The target is the gliding motility-associated lipoprotein GldH from Aureispira: MPKTTIKTPQIKTKLNSCSRLFLQWATVFVLCLNLFSCGSVYDETVVIETGTWTSANSIEFEFIIQDTSKLYNIFIEVNHQVDYAYQNIYCLVETFELESRIREESCSLELADSKGNWKSKNCNATDCTRKIPFIIRTQFNREGSHKIIFKQNTREANLEGINSLRLFIETAD

The starting design is a 71-residue minibinder: QKSPFDRVDENPELYERYKQEMAAKRREFRRKMREWEARYAKGEATEEEADRLAAEFHEFKKRLIAELASQ

This is the structural model for those sequences.
Amino acid sequence: MPKTTIKTPQIKTKLNSCSRLFLQWATVFVLCLNLFSCGSVYDETVVIETGTWTSANSIEFEFIIQDTSKLYNIFIEVNHQVDYAYQNIYCLVETFELESRIREESCSLELADSKGNWKSKNCNATDCTRKIPFIIRTQFNREGSHKIIFKQNTREANLEGINSLRLFIETAD
Amino acid sequence: QKSPFDRVDENPELYERYKQEMAAKRREFRRKMREWEARYAKGEATEEEADRLAAEFHEFKKRLIAELASQ
Repeated sequence: MPKTTIKTPQIKTKLNSCSRLFLQWATVFVLCLNLFSCGSVYDETVVIETGTWTSANSIEFEFIIQDTSKLYNIFIEVNHQVDYAYQNIYCLVETFELESRIREESCSLELADSKGNWKSKNCNATDCTRKIPFIIRTQFNREGSHKIIFKQNTREANLEGINSLRLFIETAD
Repeated sequence: QKSPFDRVDENPELYERYKQEMAAKRREFRRKMREWEARYAKGEATEEEADRLAAEFHEFKKRLIAELASQ
């Protein structure tokens, strides 16, 4: 009877080593999944099909806040044509919590500097994408449905040269 | 101090002149870009040509703002 063959602890060691490696990789994978899922809360783009944003056409973003103890960063991205005639977009902005309007304010989405140079560093021959920190390190008062509504409030009833608005929300911590 | 564009924007006569000049230039720019796009699809144009058209429009806008603001 060969007494040495059954004492191959390498098989048990290999099984133990494989189990530890599997647990290590599973732990890394779970941590990676948590990292990916903790950042972005909302990311939506509203396309202005004609490139003309009318004063009667509001642009609406609706999102869910699940944790009011966190801080959030809110960005607005404007894609504008290179032949956009102005330096900014004057907007009226309404914010809703659970169907109640909690804020109405004027803002200016700045696209060019005082010399007329585009602020965007992401331009091609036809358009520029301008990312604007809209509200940084903010806290929401209520869990649930929220809306932010943008109405252009320029002197142009038909504001030409705006292709899209994107709202992007992430946790700040 | 107000920017050059703010001075144009706040004066109704300058603002209307700005709008008229920009509307004409934007039509010209869009025509040139459509012509370039057609040539580009045939391999008869370059991306550098499109960049130059965009730069020419941008320089026109800046000059117009400066000219009107100086009045």

The site is mostly loops. The target's stretch from Val82 to Gln87 lies against both binder helices, with the acidic Asp83, Glu156 and Glu160 facing helix 1 and the Lys115 to Trp118 loop facing helix 2. The binder's N-terminal loop reaches target Gln87, Ser114 and Arg155. All structures here, and all judgments of whether a change strengthens, weakens or preserves binding, are computed rather than measured. Each trial modifies the parent sequence, meaning the best design so far.

Trial 1 assesses K19R with K61R; the variant is predicted to bind far more strongly than the starting design. On helix 1, Arg19 keeps the lysine's salt bridge to target Glu156 and adds packing against it. On helix 2, Lys61 hydrogen-bonds to the target backbone at Tyr84 and Tyr86, whereas Arg61 bonds to the Gly116 backbone and rests on Trp118. A flat guanidinium group suits an aromatic neighbor, which may help, though neither replacement is tested alone. Both enter the parent sequence.

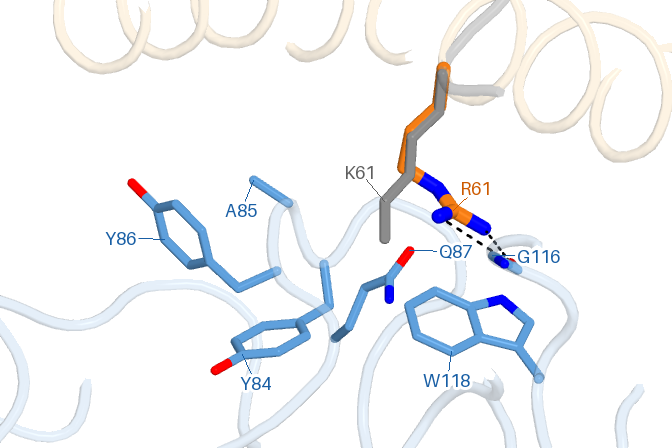
K61R near target Tyr84, Tyr86, Gly116 and Trp118, with the old side chain gray, the new one orange and target residues blue. Throughout, dashed lines are the polar contacts of just the one model drawn; the text counts only contacts that most of the models share.

Following R61E and K62H in trial 2, the target is expected to be bound far worse. In the parent sequence these helix 2 residues hold the target's Gly116, Asn117 and Trp118. The variant has no reliable pose, so its contacts are unknown. Glutamate cannot donate arginine's hydrogen bond to a backbone carbonyl, which is one plausible cause.

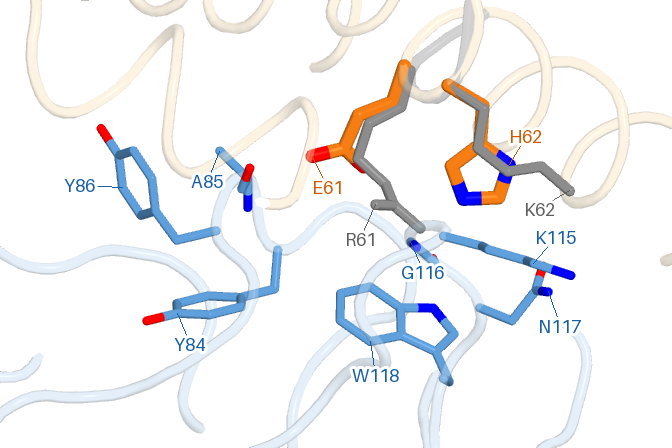
R61E and K62H laid onto the earlier design's pose, near target Gly116, Asn117 and Trp118.

When trial 3 puts R30V and K62M into the binder, predicted affinity falls. Arg30 on helix 1 forms a salt bridge with target Asp83, which valine only grazes. Met62 lies against target Lys115 and Gly116 but lacks the lysine's hydrogen bond to Asn117. Either lost polar contact could be responsible.

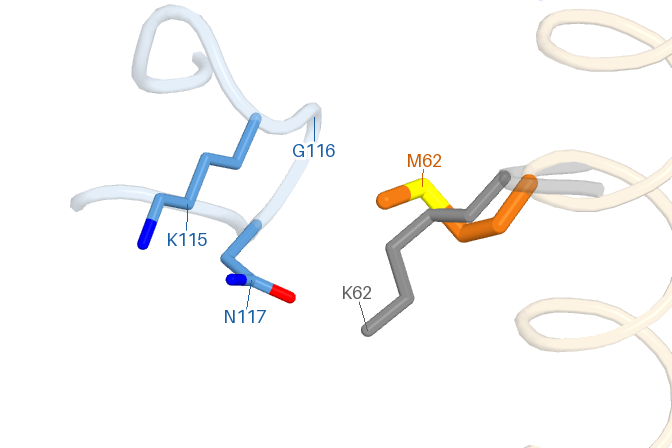
K62M beside target Lys115, Gly116 and Asn117.

Think of trial 4, R19K with A50S, as a predicted downgrade. Lys19 retains the salt bridge to target Glu156 but gives up the packing, while position 50 on helix 2 only brushes target Ala125 with either side chain. This suggests that arginine offers more than charge at position 19, although the serine may also cost something.

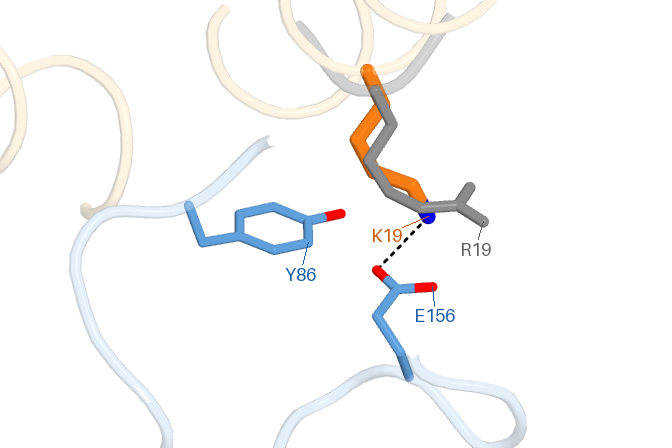
R19K near target Tyr86 and Glu156.

Trial 5 tests R26E with F29Y. Computed verdict: a large loss. On helix 1, Arg26 forms salt bridges with target Asp83 and Glu160 and bonds to the Asp83 backbone, while Phe29 covers Val82 and Asp83. No dependable pose emerges for the variant. A glutamate facing two carboxylates would probably be repelled, and the effect of the tyrosine cannot be separated from that.

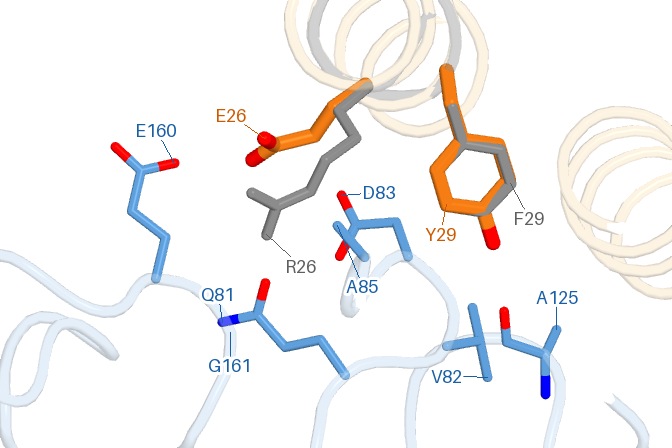
R26E and F29Y laid onto the earlier design's pose, near target Val82, Asp83 and Glu160.

Trial 6 assesses R7Q with V8G; the variant is predicted to bind more strongly than the parent sequence. Neither old residue in this binder loop has a steady contact. Gln7 now settles against target Tyr86, Tyr90 and Thr154 and makes a backbone hydrogen bond to Arg155, while Gly8 skims Tyr90 and Arg155. Binder Phe5 gains packing on target Ala85 and Ala112 and a backbone-to-backbone bond with Gln87.

The binder also loses the Ser3 contact with target Ser114, the Asp9 salt bridge to Arg155 and the Arg19 packing on Glu156. The loop appears to reseat, perhaps helped by glycine's flexibility or by removing a positive charge near Arg155. Both replacements are carried forward.

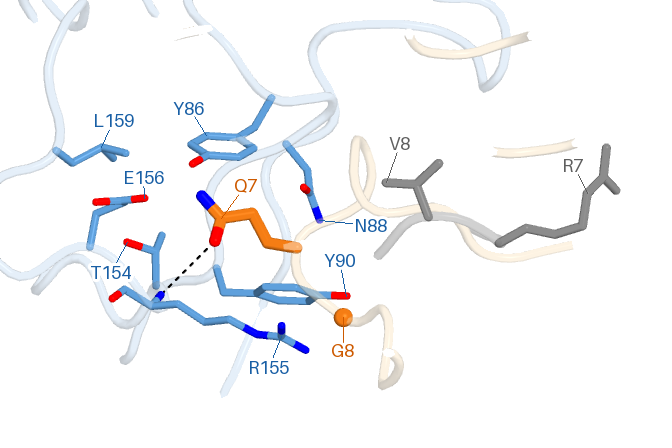
R7Q and V8G, with the old binder laid onto the new pose, near target Tyr86, Tyr90, Thr154 and Arg155.

Following R26Y and D51W in trial 7, modelled binding is far worse. Tyr26 still leans on target Asp83, but the arginine's salt bridges and backbone bonds to Asp83 and Glu160 disappear, as does binder Arg30's bridge to Glu160. Trp51 on helix 2 turns a faint touch of target Ala125 into packing on Asn124 and Ala125. The added aromatic contact apparently cannot make up for the charged network.

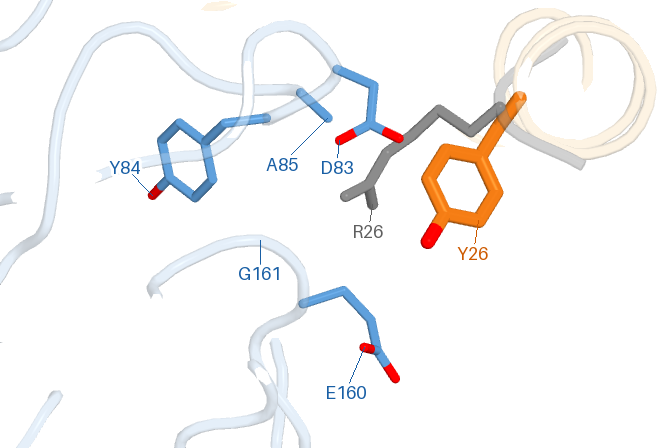
R26Y near target Asp83 and Glu160.

When trial 8 introduces Q7Y and K62Y, predicted affinity drops. Tyr7 keeps the glutamine's packing partners and adds target Glu156, but loses the backbone bond to Arg155. Tyr62 trades contact with target Gly116 and the hydrogen bond to Asn117 for packing on Lys115. Both rings find a surface, so the missing hydrogen bonds may explain the decline.

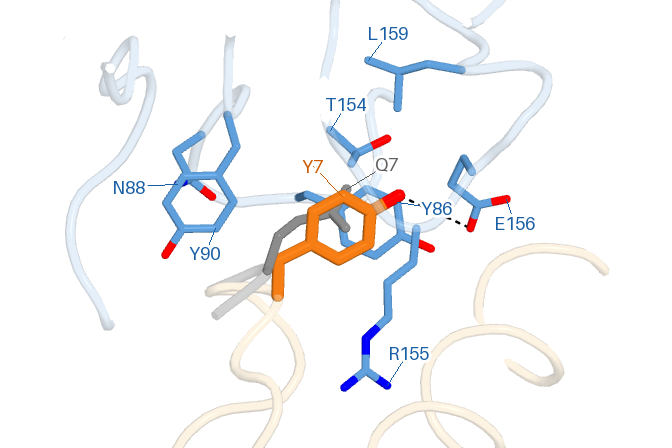
Q7Y among target Tyr86, Tyr90, Thr154, Arg155 and Glu156.

Think of trial 9, G8Q with H58Y, as a step down in expected binding. Both old residues make only glancing contact. Gln8 packs against and hydrogen-bonds to target Tyr90, and Tyr58 on helix 2 lies on Asn117 and Trp118, bonding to the latter's backbone. These gains do not explain the result, though binder Arg61's loss of a bond it now makes to the target Val82 backbone might.

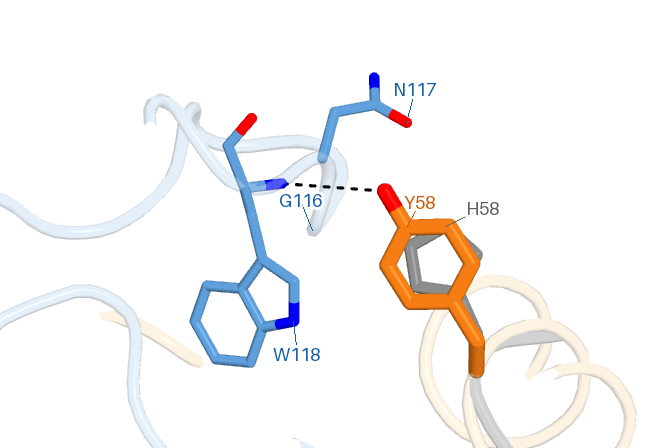
H58Y beside target Gly116, Asn117 and Trp118.

Trial 10 tests Y15F with A54L. Computed verdict: a loss. Phe15 on helix 1 keeps the ring's packing on target Tyr86 and Arg155 but, lacking a hydroxyl, drops the hydrogen bonds to Tyr86 and Glu156. Leu54 on helix 2 contacts target Val82 in place of Ala125. Binder Arg26 and Arg61 lose their bonds to the target backbone at Glu160 and Val82 respectively, so the larger leucine may disturb the fit.

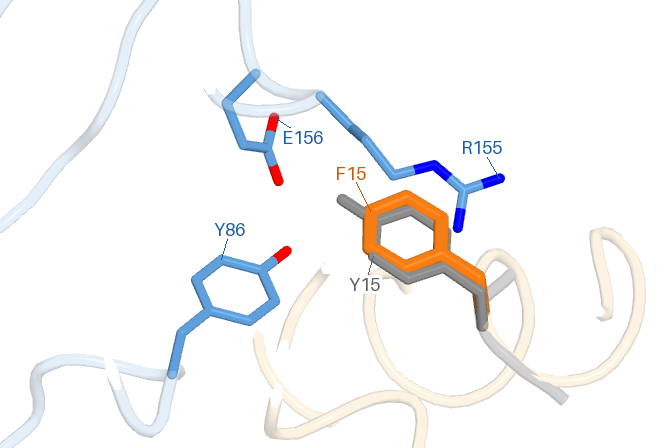
Y15F near target Tyr86, Arg155 and Glu156.

Trial 11 assesses Q7G with D9G; the variant is predicted to bind less strongly than the parent sequence. Gly7 loses the glutamine's packing, and the backbone bonding to target Arg155 passes from positions 7 and 9 to Gly8. Binder Phe5 also comes away from target Ala85, Tyr86 and Gln87. Three consecutive glycines may leave the loop too loose.

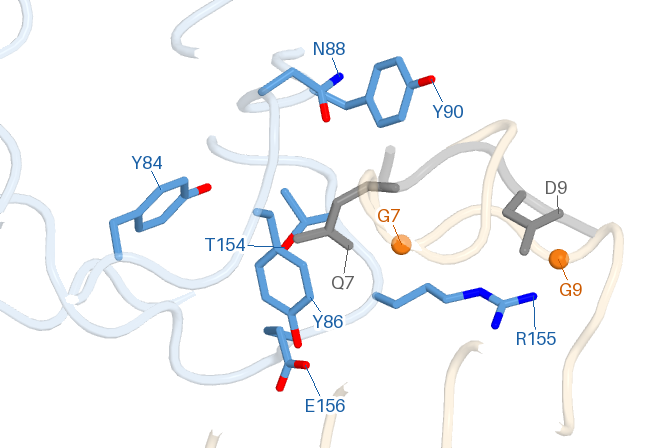
Q7G and D9G near target Tyr86, Tyr90, Thr154 and Arg155.

Following D9T and E10D in trial 12, the target is expected to be bound about as well as before. Thr9 preserves the backbone bond to target Arg155, which needs no acidic side chain, and loop position 10 has no lasting contact either way. Binder Arg19 regains packing on target Glu156, but the parent sequence stays unchanged.

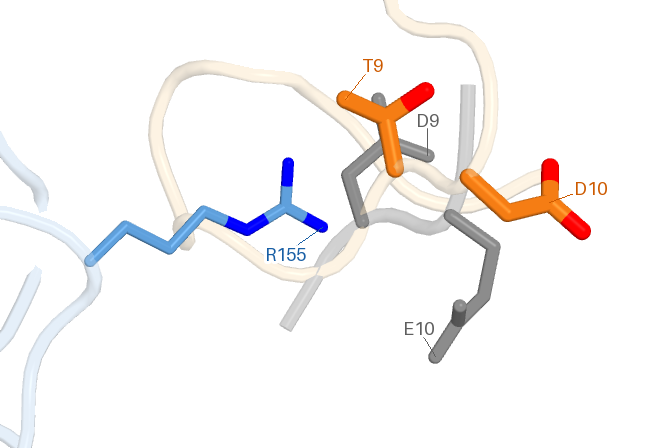
D9T and E10D near target Arg155.

When trial 13 puts in P4F and A54K, computed affinity falls. Pro4 in the binder loop brushes target Tyr86, whereas Phe4 finds no steady partner. Lys54 keeps the contact with target Ala125 and adds Val82 and a bond to the Asn124 backbone. However, binder Phe5 leaves target Ala112, Asp9 loses its bond to Arg155, and Tyr15 loses its bond to Tyr86. The loop may need proline's rigidity, or position 54 may again be too bulky.

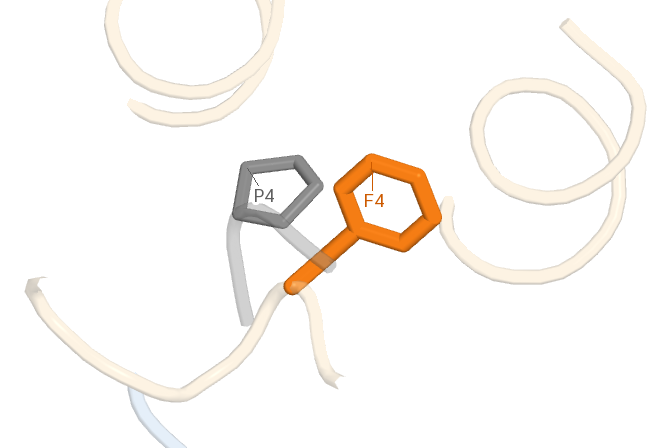
P4F, with no target residue close enough to be drawn.

Think of trial 14, Y18R with R61K, as a large predicted downgrade. Tyr18 on helix 1 covers target Ala85 and Tyr86 and bonds to the Ala85 backbone; Arg18 holds none of this. Lys61 keeps the bond to target Gly116 and packs there, but loses Val82 and Trp118. Binder Phe5 detaches from target Ala85 and Gln87, and Lys2's new contacts with Gln87 and Glu110 do not appear to compensate.

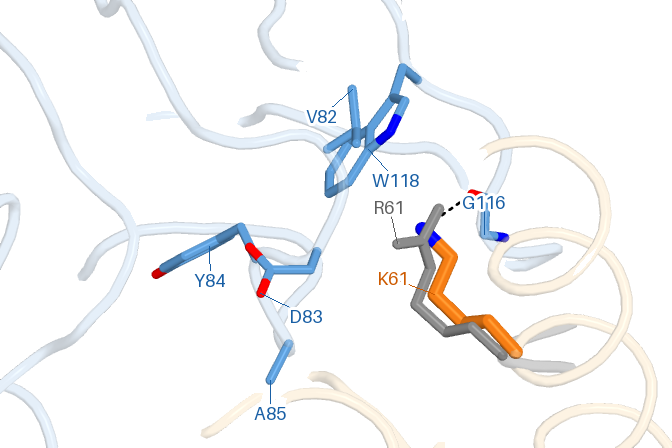
R61K near target Val82, Gly116 and Trp118.

Trial 15 tests A24E with K32R. Computed verdict: neutral. These helix 1 positions have no steady target contact before or after, which probably explains their tolerance. Neither replacement is kept.

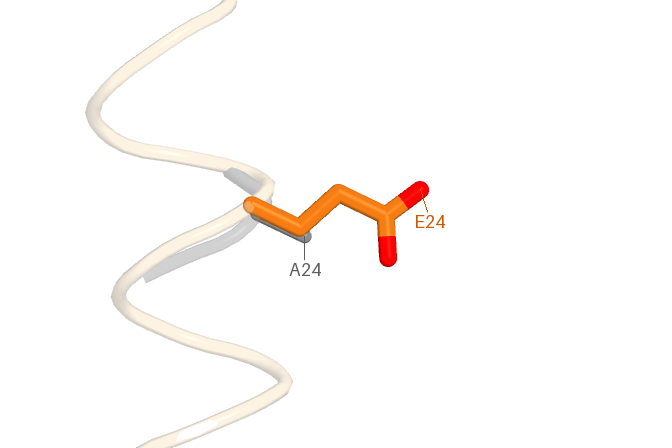
A24E, with no target residue near enough to be shown.

Trial 16 assesses Y15F with H58Q; the variant is predicted to bind about as strongly as the parent sequence and is not adopted. Phe15 again keeps its packing and loses its hydrogen bonds. Gln58 replaces histidine's light touch with bonds to target Trp118 and the Val82 backbone. Either these offset the missing hydroxyl, or the hydroxyl matters little and A54L accounts for the loss in trial 10.

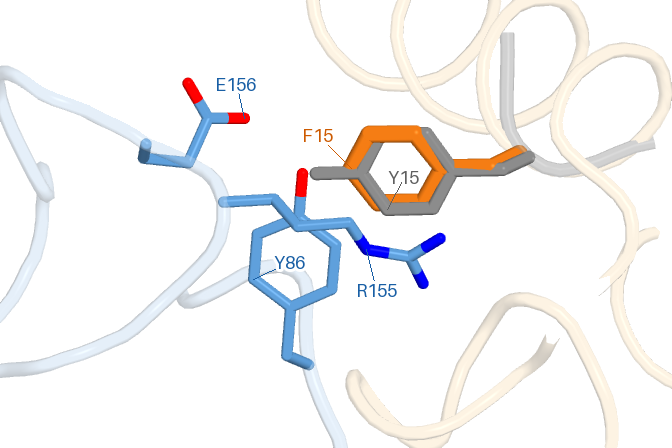
Y15F beside target Tyr86, Arg155 and Glu156.

The best design comes from trial 6 and carries R7Q, V8G, K19R and K61R. It has a confidently modelled interface and is predicted to bind far better than the start. Its sequence is: QKSPFDQGDENPELYERYRQEMAAKRREFRRKMREWEARYAKGEATEEEADRLAAEFHEFRKRLIAELASQ

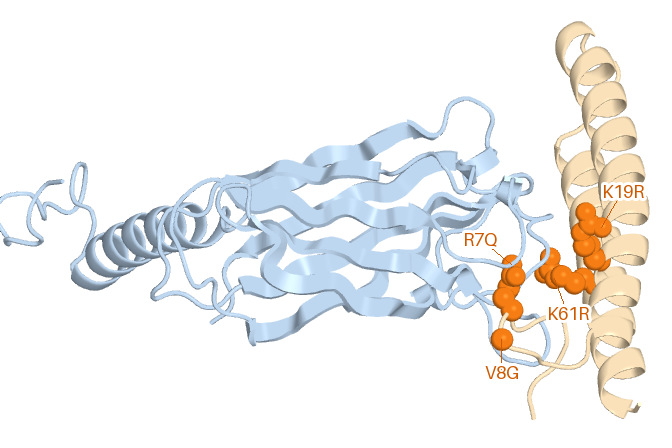
The whole final complex, with the target pale blue, the binder pale orange and side chains that differ from the start as orange spheres.

Against this target, the predictions favor arginines on helix 1 facing the acidic residues: binder positions 26 and 30 at Asp83 and Glu160, and position 19 at Glu156. They favor aromatic cover over the target's Val82 to Tyr86 stretch, supplied by Tyr18, Phe29, Phe57 and a ring at 15, with Met22 alongside. On helix 2, they favor Arg61 linking target Val82, Gly116 and Trp118, Lys62 bonding to Asn117, and a small alanine at 54. In the binder loop, the preferred arrangement has Phe5 against target Ala85 to Gln87, Asp6 bonding to Asn88 and Tyr90, and Gln7 followed by Gly8, with backbone bonds to Arg155.

Binder positions 9, 10, 24 and 32 tolerate some change. Since every trial pairs its replacements, the cautions are inferences: avoid removing or reversing the charge at 26, 30, 61 or 62, removing the ring at 18, enlarging 54 and filling the loop with glycines. The predictions do not favor bulky side chains that add local contacts at the expense of existing hydrogen bonds and salt bridges.